The target was small ribosomal subunit protein eS24 from unclassified Candidatus Bathyarchaeota.

Target sequence: MDIEVLEEFYNPLLERREVRFQVKHPGSATPERFKVRQALREVFNVDLDRLFILRLVTKTGMNVSEGICHIYENPENVKYLVPRHIYVKNLPPEERAKLKEAR

Starting nanobody, numbered sequentially: QVQLVETGGGLVQPGGSLRLSCTASGFTVKYNSMTWYRQAPGKQRELVAVILGYPGKTNYTDSVRGRFTISRDNTKNMVYLQMNSLKPEDTAVYYCNVLDGDSWGQGTQVTVSS

The two are predicted to dock like this:
């Protein structure tokens, strides 16, 4: 997969970077969200606990996805600023499976 | 369906006060971080204040810190913005929303003029 950063804005009130990006995945199905999150970590050289994908949508009939991710200056703010459903979607697949079983 | 209805705007002289109200439906404000934004003519919408869903910590943009107070009433599912010491540069349409929400109300106009 190939990642392109389209826009970046720093939000000083929330102390986070707000990034609009595009993922090109020719010959592949829509990439799993956690794999995209790991690729974004490499692009931005930040720890995963600071980086969360808010949205990831694949265009119908294309091998391109567009997304928004947020990169927090302080990972302590994540528990207050990232809603639980977004946090869960960003977990590794095995961790998400554990949450479903614990119900 | 998320819906936000802003009220309480109006015309006020510099140094005056207004209290904006936001009625939220389709979600519970208690468990969500809530925001106030404003948009002046010809400018992009800017975040003004936030109140976290837990434990209710607040933050403000520098231009309003000390003058504006965000609060909420969880029993009424409402959010407020108390605006004191208003200045002409506070003139804008004010919007509330859930943090990172993409459903917007019509907003409420605040005009600060002599």
């Amino acid at each position: 997969m190939d990642i392109e950063v389209l826009e970046e804005f720093y939000n000083p009130l929330l102390e986070r970077r707000e990034v609009r990006f595009q993922v090109k995945h020719p010959g592949s199905a829509t990439p799993e969200r956690f794999k995209v999150r790991q690729a974004l970590r490499e692009v931005f050289n930040v720890d995963l606990d600071r980086l969360f994908i808010l949205r990831l949508v694949t265009k119908t009939g294309m091998n391109v996805s567009e997304g928004i991710c947020h990169i927090y200056e302080n990972p302590e703010n994540v528990k207050y600023l990232v809603p639980r459903h977004i946090y869960v979607k960003n977990l590794p697949p095995e961790e998400r499976a554990k949450l479903k079983e614990a119900r | 369906q998320v819906q936000l209805v802003e009220t309480g705007g109006g015309l006020v002289q510099p140094g005056g006060s207004l209290r904006l109200s936001c009625t939220a439906s389709g979600f519970t404000v208690k468990y969500n971080s809530m925001t106030w934004y404003r948009q002046a003519p010809g400018k992009q919408r800017e975040l003004v204040a936030v109140i976290l869903g837990y434990p209710g910590k607040t933050n403000y943009t520098d231009s309003v810190r000390g003058r504006f107070t965000i609060s909420r009433d969880n029993t009424k599912n409402m959010v407020y913005l108390q605006m004191n010491s208003l200045k002409p540069e506070d003139t804008a349409v004010y919007y509330c929303n859930v943090l990172d929400g993409d459903s917007w109300g019509q907003g409420t106009q605040v005009t600060v003029s002599s």

Nothing here was measured; every structure and outcome is a computed prediction.

Step 1 made L52I, L99Y and D100T in the starting nanobody. Leu52 had touched target Leu81, Leu99 target Leu14 and Leu81, and Asp100 had formed a salt bridge with target Arg16. With these mutations, affinity was predicted to fall sharply. No reliable pose emerged; possibly the lost charge pair and the bulkier tyrosine both hurt.

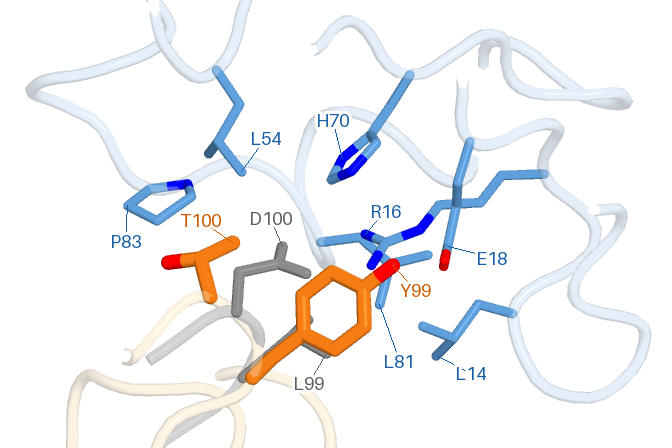
L99Y and D100T overlaid on the earlier pose near target Leu14, Arg16 and Leu81, with old side chains gray, new ones orange and target residues blue. The close-ups each come from a single predicted structure, whose polar contacts are dashed; the text counts only contacts that most of the models share.

Step 2 combined V50S, P55S and D100L, whose original residues had met target Leu14, Tyr80 and Arg16, respectively. Against the running best, still the start, the variant likely lost on binding. Its placement was uncertain, but serine offers little nonpolar surface, and leucine cannot balance arginine's charge.

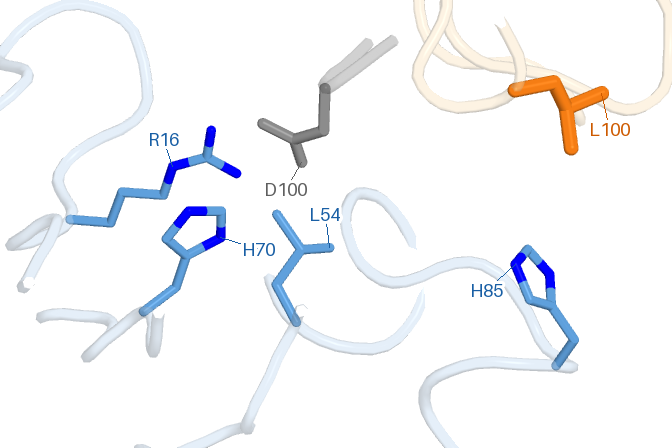
D100L overlaid near target Arg16 and Leu54.

Step 3 tried S33D, Y54K, P55V and N59G. Ser33 and Asn59 had hydrogen-bonded to the target backbone at Tyr80 and Leu13, respectively; Pro55 had rested on target Tyr80, which Tyr54 only grazed. The predicted effect on affinity was strongly detrimental. New contacts could not be assigned, though glycine has no side chain to replace asparagine's bond.

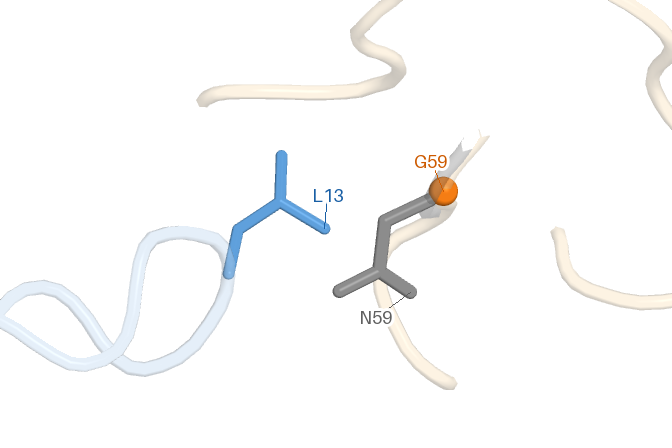
N59G overlaid beside target Leu13.

Step 4 introduced L52F, G53A, Y54L and P55N in CDR2. Leu52 had touched target Leu81, Pro55 and, faintly, Tyr54 had met target Tyr80, and Gly53 had lacked a steady partner. Next to the running best, this variant was predicted to bind far better, and all four mutations were carried forward. Phe52 now spanned target Asn77, Tyr80 and Leu81, while the binder's Ala53, Leu54 and Asn55 gathered against that same tyrosine. The broad phenyl ring and added alanine methyl probably helped cover this helix more fully, although no single mutation could be credited.

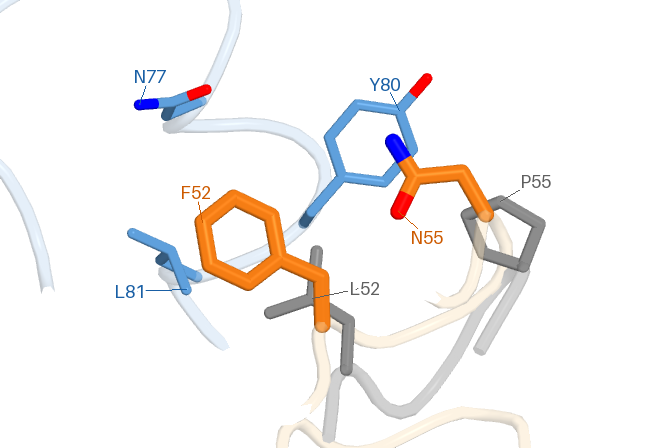
L52F and P55N with target Asn77, Tyr80 and Leu81.

Step 5 made F52L, L54G, D100E and G101S. The binder's Phe52 and Leu54 had covered target Tyr80, Asp100 had paired with target Arg16, and Gly101 had made no lasting contact. Affinity was expected to drop steeply. No dependable pose resulted. Smaller CDR2 residues may have uncovered the helix, and glutamate, though still acidic, reaches farther than aspartate.

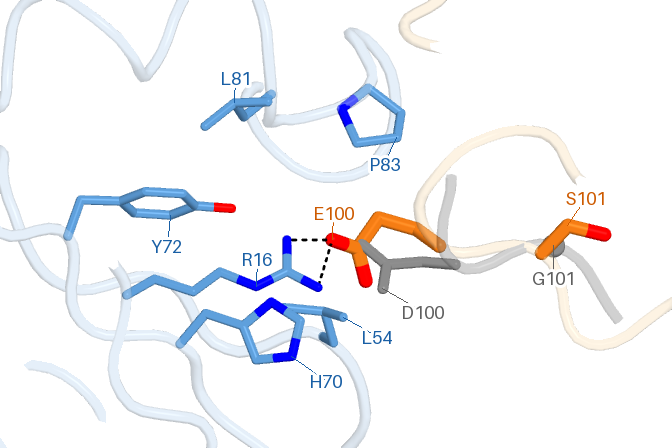
D100E and G101S near target Arg16 and Leu54.

Step 6 tested S33N, N55R, K57Q and D100A. Ser33 and Asn55 had contacted target Tyr80, Lys57 had brushed target Asn77, and Asp100 had held target Arg16. Against the running best, these mutations likely lost heavily on binding. The arrangement was unresolved, but alanine's inability to form a salt bridge plausibly contributed.

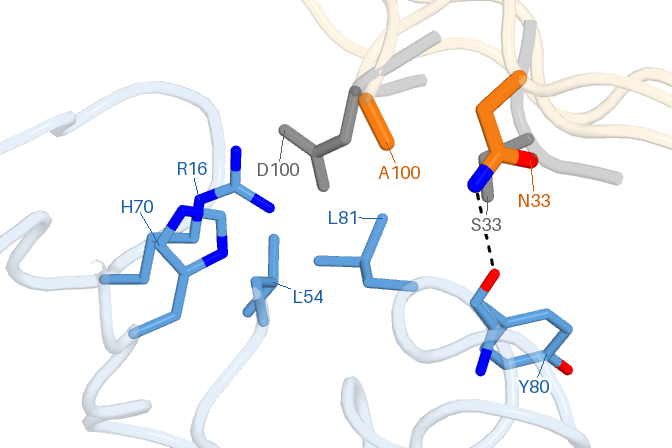
S33N and D100A with target Tyr80 and Arg16.

Step 7 brought S33I, N59V, L99F and D100L. Ser33 and Asn59 had bonded to the target backbone, Leu99 had lain against target Leu14 and Leu81, and Asp100 against target Arg16. The computed effect on affinity was severely detrimental, with no trustworthy pose. Three polar partners had become nonpolar, and extra hydrophobic bulk apparently did not compensate.

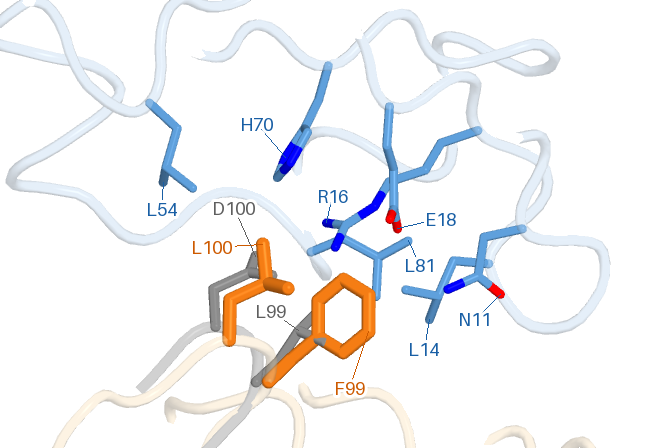
D100L and L99F overlaid near target Leu14, Arg16 and Leu81.

Step 8 made L54V, N55D and N59W. The binder's Leu54 and Asn55 had leaned on target Tyr80, and Asn59 on target Leu13. Beside the running best, the variant was modelled as binding far worse. It could not be placed reliably; perhaps tryptophan was too large for a spot where asparagine had reached the backbone.

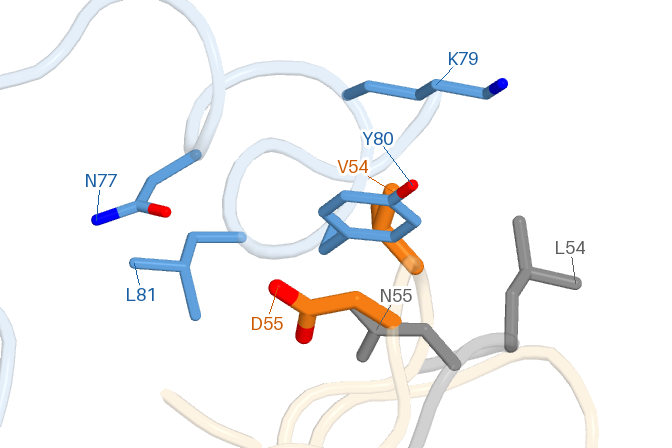
L54V and N55D overlaid near target Lys79 and Tyr80.

Step 9 combined F52A, A53G, L54G and D100T. The first three residues had all touched target Tyr80, and Asp100 had engaged target Arg16. With these changes, predicted affinity decreased greatly. No convincing pose remained, probably because trimming the loop and removing the charge weakened two parts of the interface together.

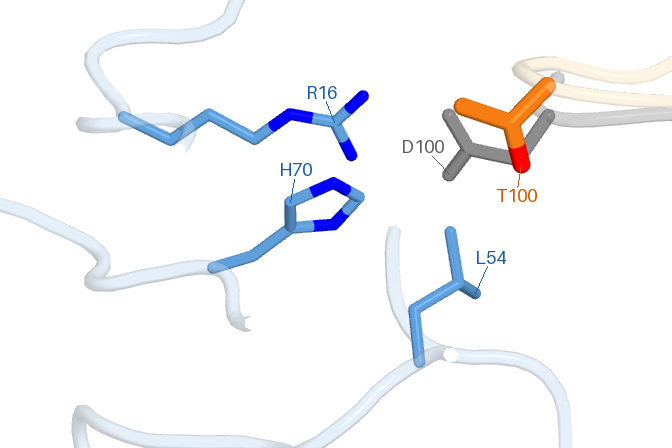
D100T overlaid near target Arg16, Leu54 and His70.

Step 10 tried S33N, F52V, N55Y and L99I. Ser33, Phe52 and Asn55 had met target Tyr80, while Leu99 had bridged target Leu14 and Leu81. The variant likely lost to the running best by a wide margin. Its contacts were uncertain. Valine and isoleucine branch close to the backbone and may have fitted poorly despite being hydrophobic.

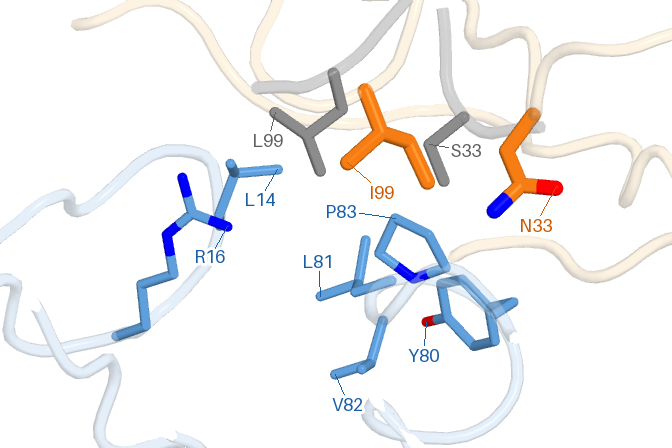
L99I and S33N with target Leu14, Tyr80 and Leu81.

Step 11 introduced A53M, N55L and N59I. Ala53 and Asn55 had sat against target Tyr80, and Asn59 had bonded to the backbone of target Leu13. The expected effect on affinity was very harmful. Without a settled pose, crowding by methionine and loss of that hydrogen bond were only plausible explanations.

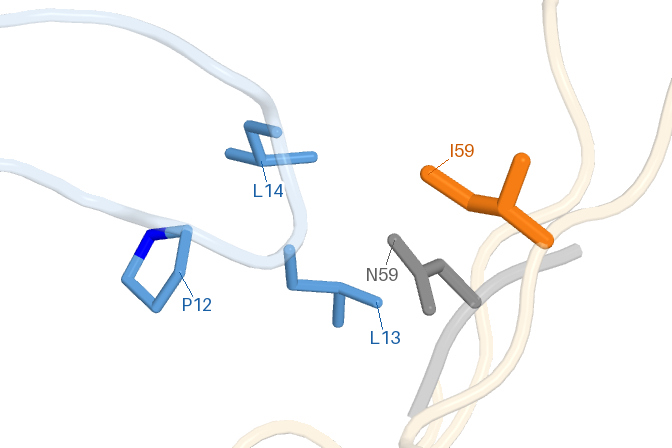
N59I beside target Pro12, Leu13 and Leu14.

Step 12 made V50S, L54I, N55Y and D100T. Val50 had touched target Leu14, the binder's Leu54 and Asn55 target Tyr80, and Asp100 target Arg16. Compared with the running best, predicted binding was far weaker. No clear pose emerged, and as in step 2, losing both a nonpolar contact and the salt bridge may have mattered.

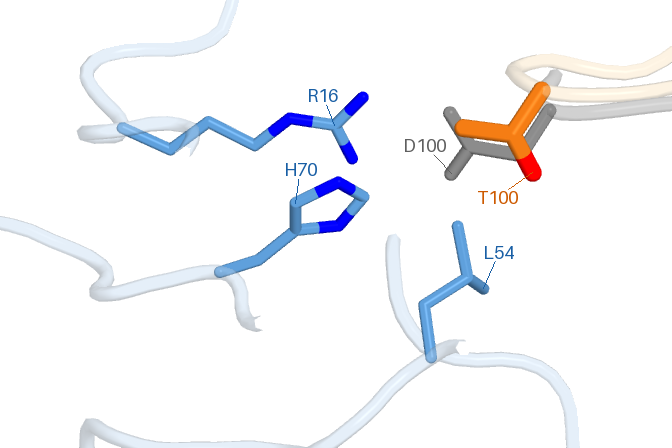
D100T overlaid beside target Arg16 and Leu54.

Step 13 tested F52H, L54W and D100N. The binder's Phe52 and Leu54 had lined the target helix at Tyr80, and Asp100 had paired with target Arg16. Affinity was predicted to decline sharply. The geometry was undetermined, but similar shape was perhaps insufficient: histidine is more polar than phenylalanine, and asparagine lacks aspartate's charge.

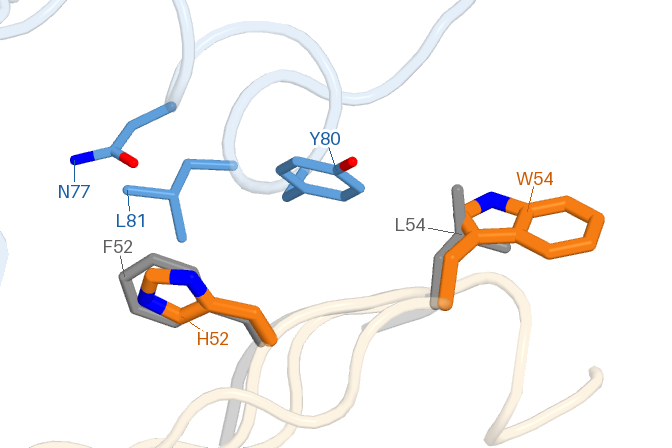
F52H and L54W with target Asn77, Tyr80 and Leu81.

Step 14 combined S33R, A53L, K57S and N59W. Ser33 and Ala53 had contacted target Tyr80, Lys57 had skimmed target Asn77, and Asn59 had held target Leu13. Against the running best, the variant likely lost badly on binding. It had no reliable pose; three much larger side chains could have held the surfaces apart.

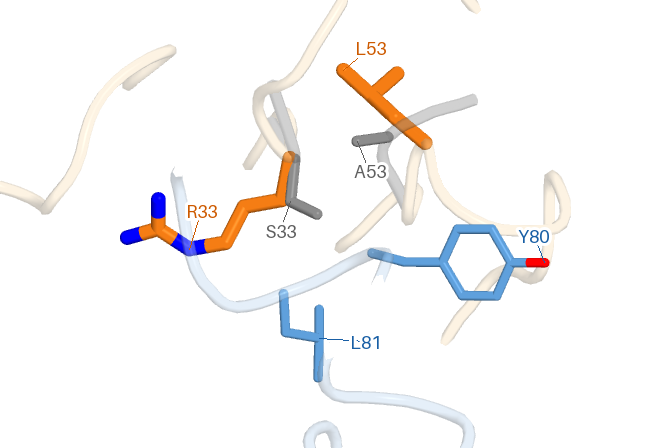
S33R and A53L overlaid near target Tyr80 and Leu81.

Step 15 made K30E, N32Y and S33A in CDR1. Lys30 and Asn32 had lacked steady partners, while Ser33 had hydrogen-bonded to the backbone of target Tyr80. The predicted effect on affinity was beneficial, and this variant became the running best. Tyr32 rested on target Pro83, Ala33 met target Leu81, and Glu30 still made no stable contact. The serine bond was gone, but Ala53 gained a backbone-to-backbone hydrogen bond with target Tyr80. Aromatic rings sit well against proline, and the new contacts together probably outweighed the loss.

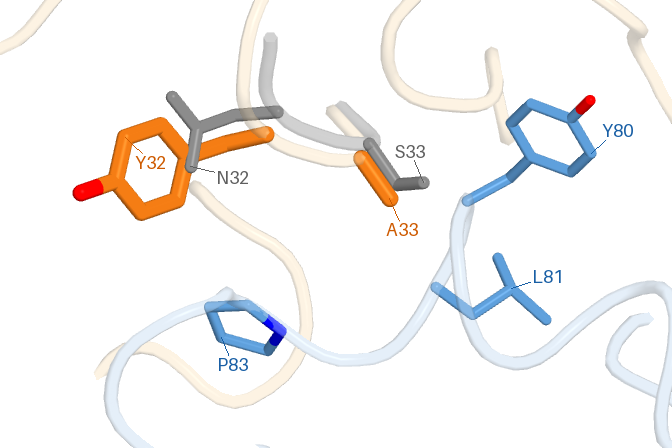
S33A and N32Y with target Tyr80, Leu81 and Pro83.

Step 16 tried F52M, L99S and D100V. Phe52 had covered target Asn77, Tyr80 and Leu81, Leu99 target Leu14 and Leu81, and Asp100 had met target Arg16 and Leu54. Next to the running best, the variant was expected to bind far worse. Met52 kept only target Tyr80 and Leu81. Ser99 hydrogen-bonded through its backbone to target Arg16, and also bonded to the backbone of target Leu81, while Val100 touched target Leu54, Pro83 and Ile86. These gains apparently could not repay the lost salt bridge and packing.

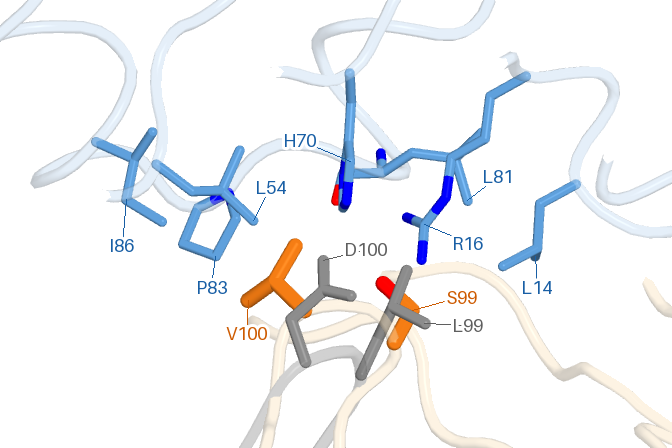
D100V and L99S among target Arg16, Leu54, Leu81, Pro83 and Ile86.

Step 17 introduced Y32F, F52R and D102S. Tyr32 had touched target Pro83, Phe52 had covered the target helix, and Asp102 had formed a salt bridge with target Arg55. With these mutations, computed affinity fell steeply. No firm pose was found; placing a charge against a largely nonpolar patch and removing an ion pair may both have hurt.

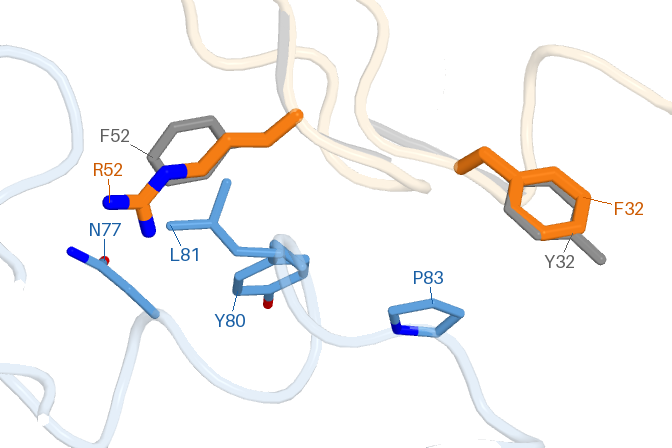
F52R and Y32F overlaid near target Tyr80, Leu81 and Pro83.

The overall best was the step 15 design, predicted to bind far better than the start, with a confidently modelled interface. It carried K30E, N32Y, S33A, L52F, G53A, Y54L and P55N.

Final sequence: QVQLVETGGGLVQPGGSLRLSCTASGFTVEYYAMTWYRQAPGKQRELVAVIFALNGKTNYTDSVRGRFTISRDNTKNMVYLQMNSLKPEDTAVYYCNVLDGDSWGQGTQVTVSS

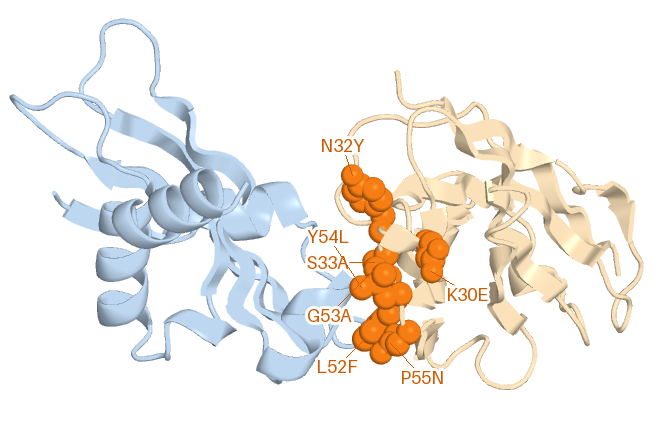
The final complex, with the target pale blue, the binder pale orange and side chains differing from the start as orange spheres.

The predictions favored close coverage of target Tyr80 and Leu81, using the binder's aromatic Phe52, small Ala33 and Ala53, and medium-sized Leu54 and Asn55, with Tyr32 extending onto target Pro83. Target Leu13 and Leu14 suited the binder's aliphatic Leu47, Val50 and Leu99, helped by Thr61 and by Asn59's hydrogen bond to the backbone. Target Arg16 and Arg55 suited acidic partners, Asp100 and Asp102.

The predictions disfavored variants that replaced the binder's Phe52, Asn59, Leu99 or Asp100, even conservatively, or put bulky side chains at positions 33 and 53. Because mutations always came in groups, these preferences remained inferences. The favored pattern was snug packing around the target helix with the salt bridges left intact.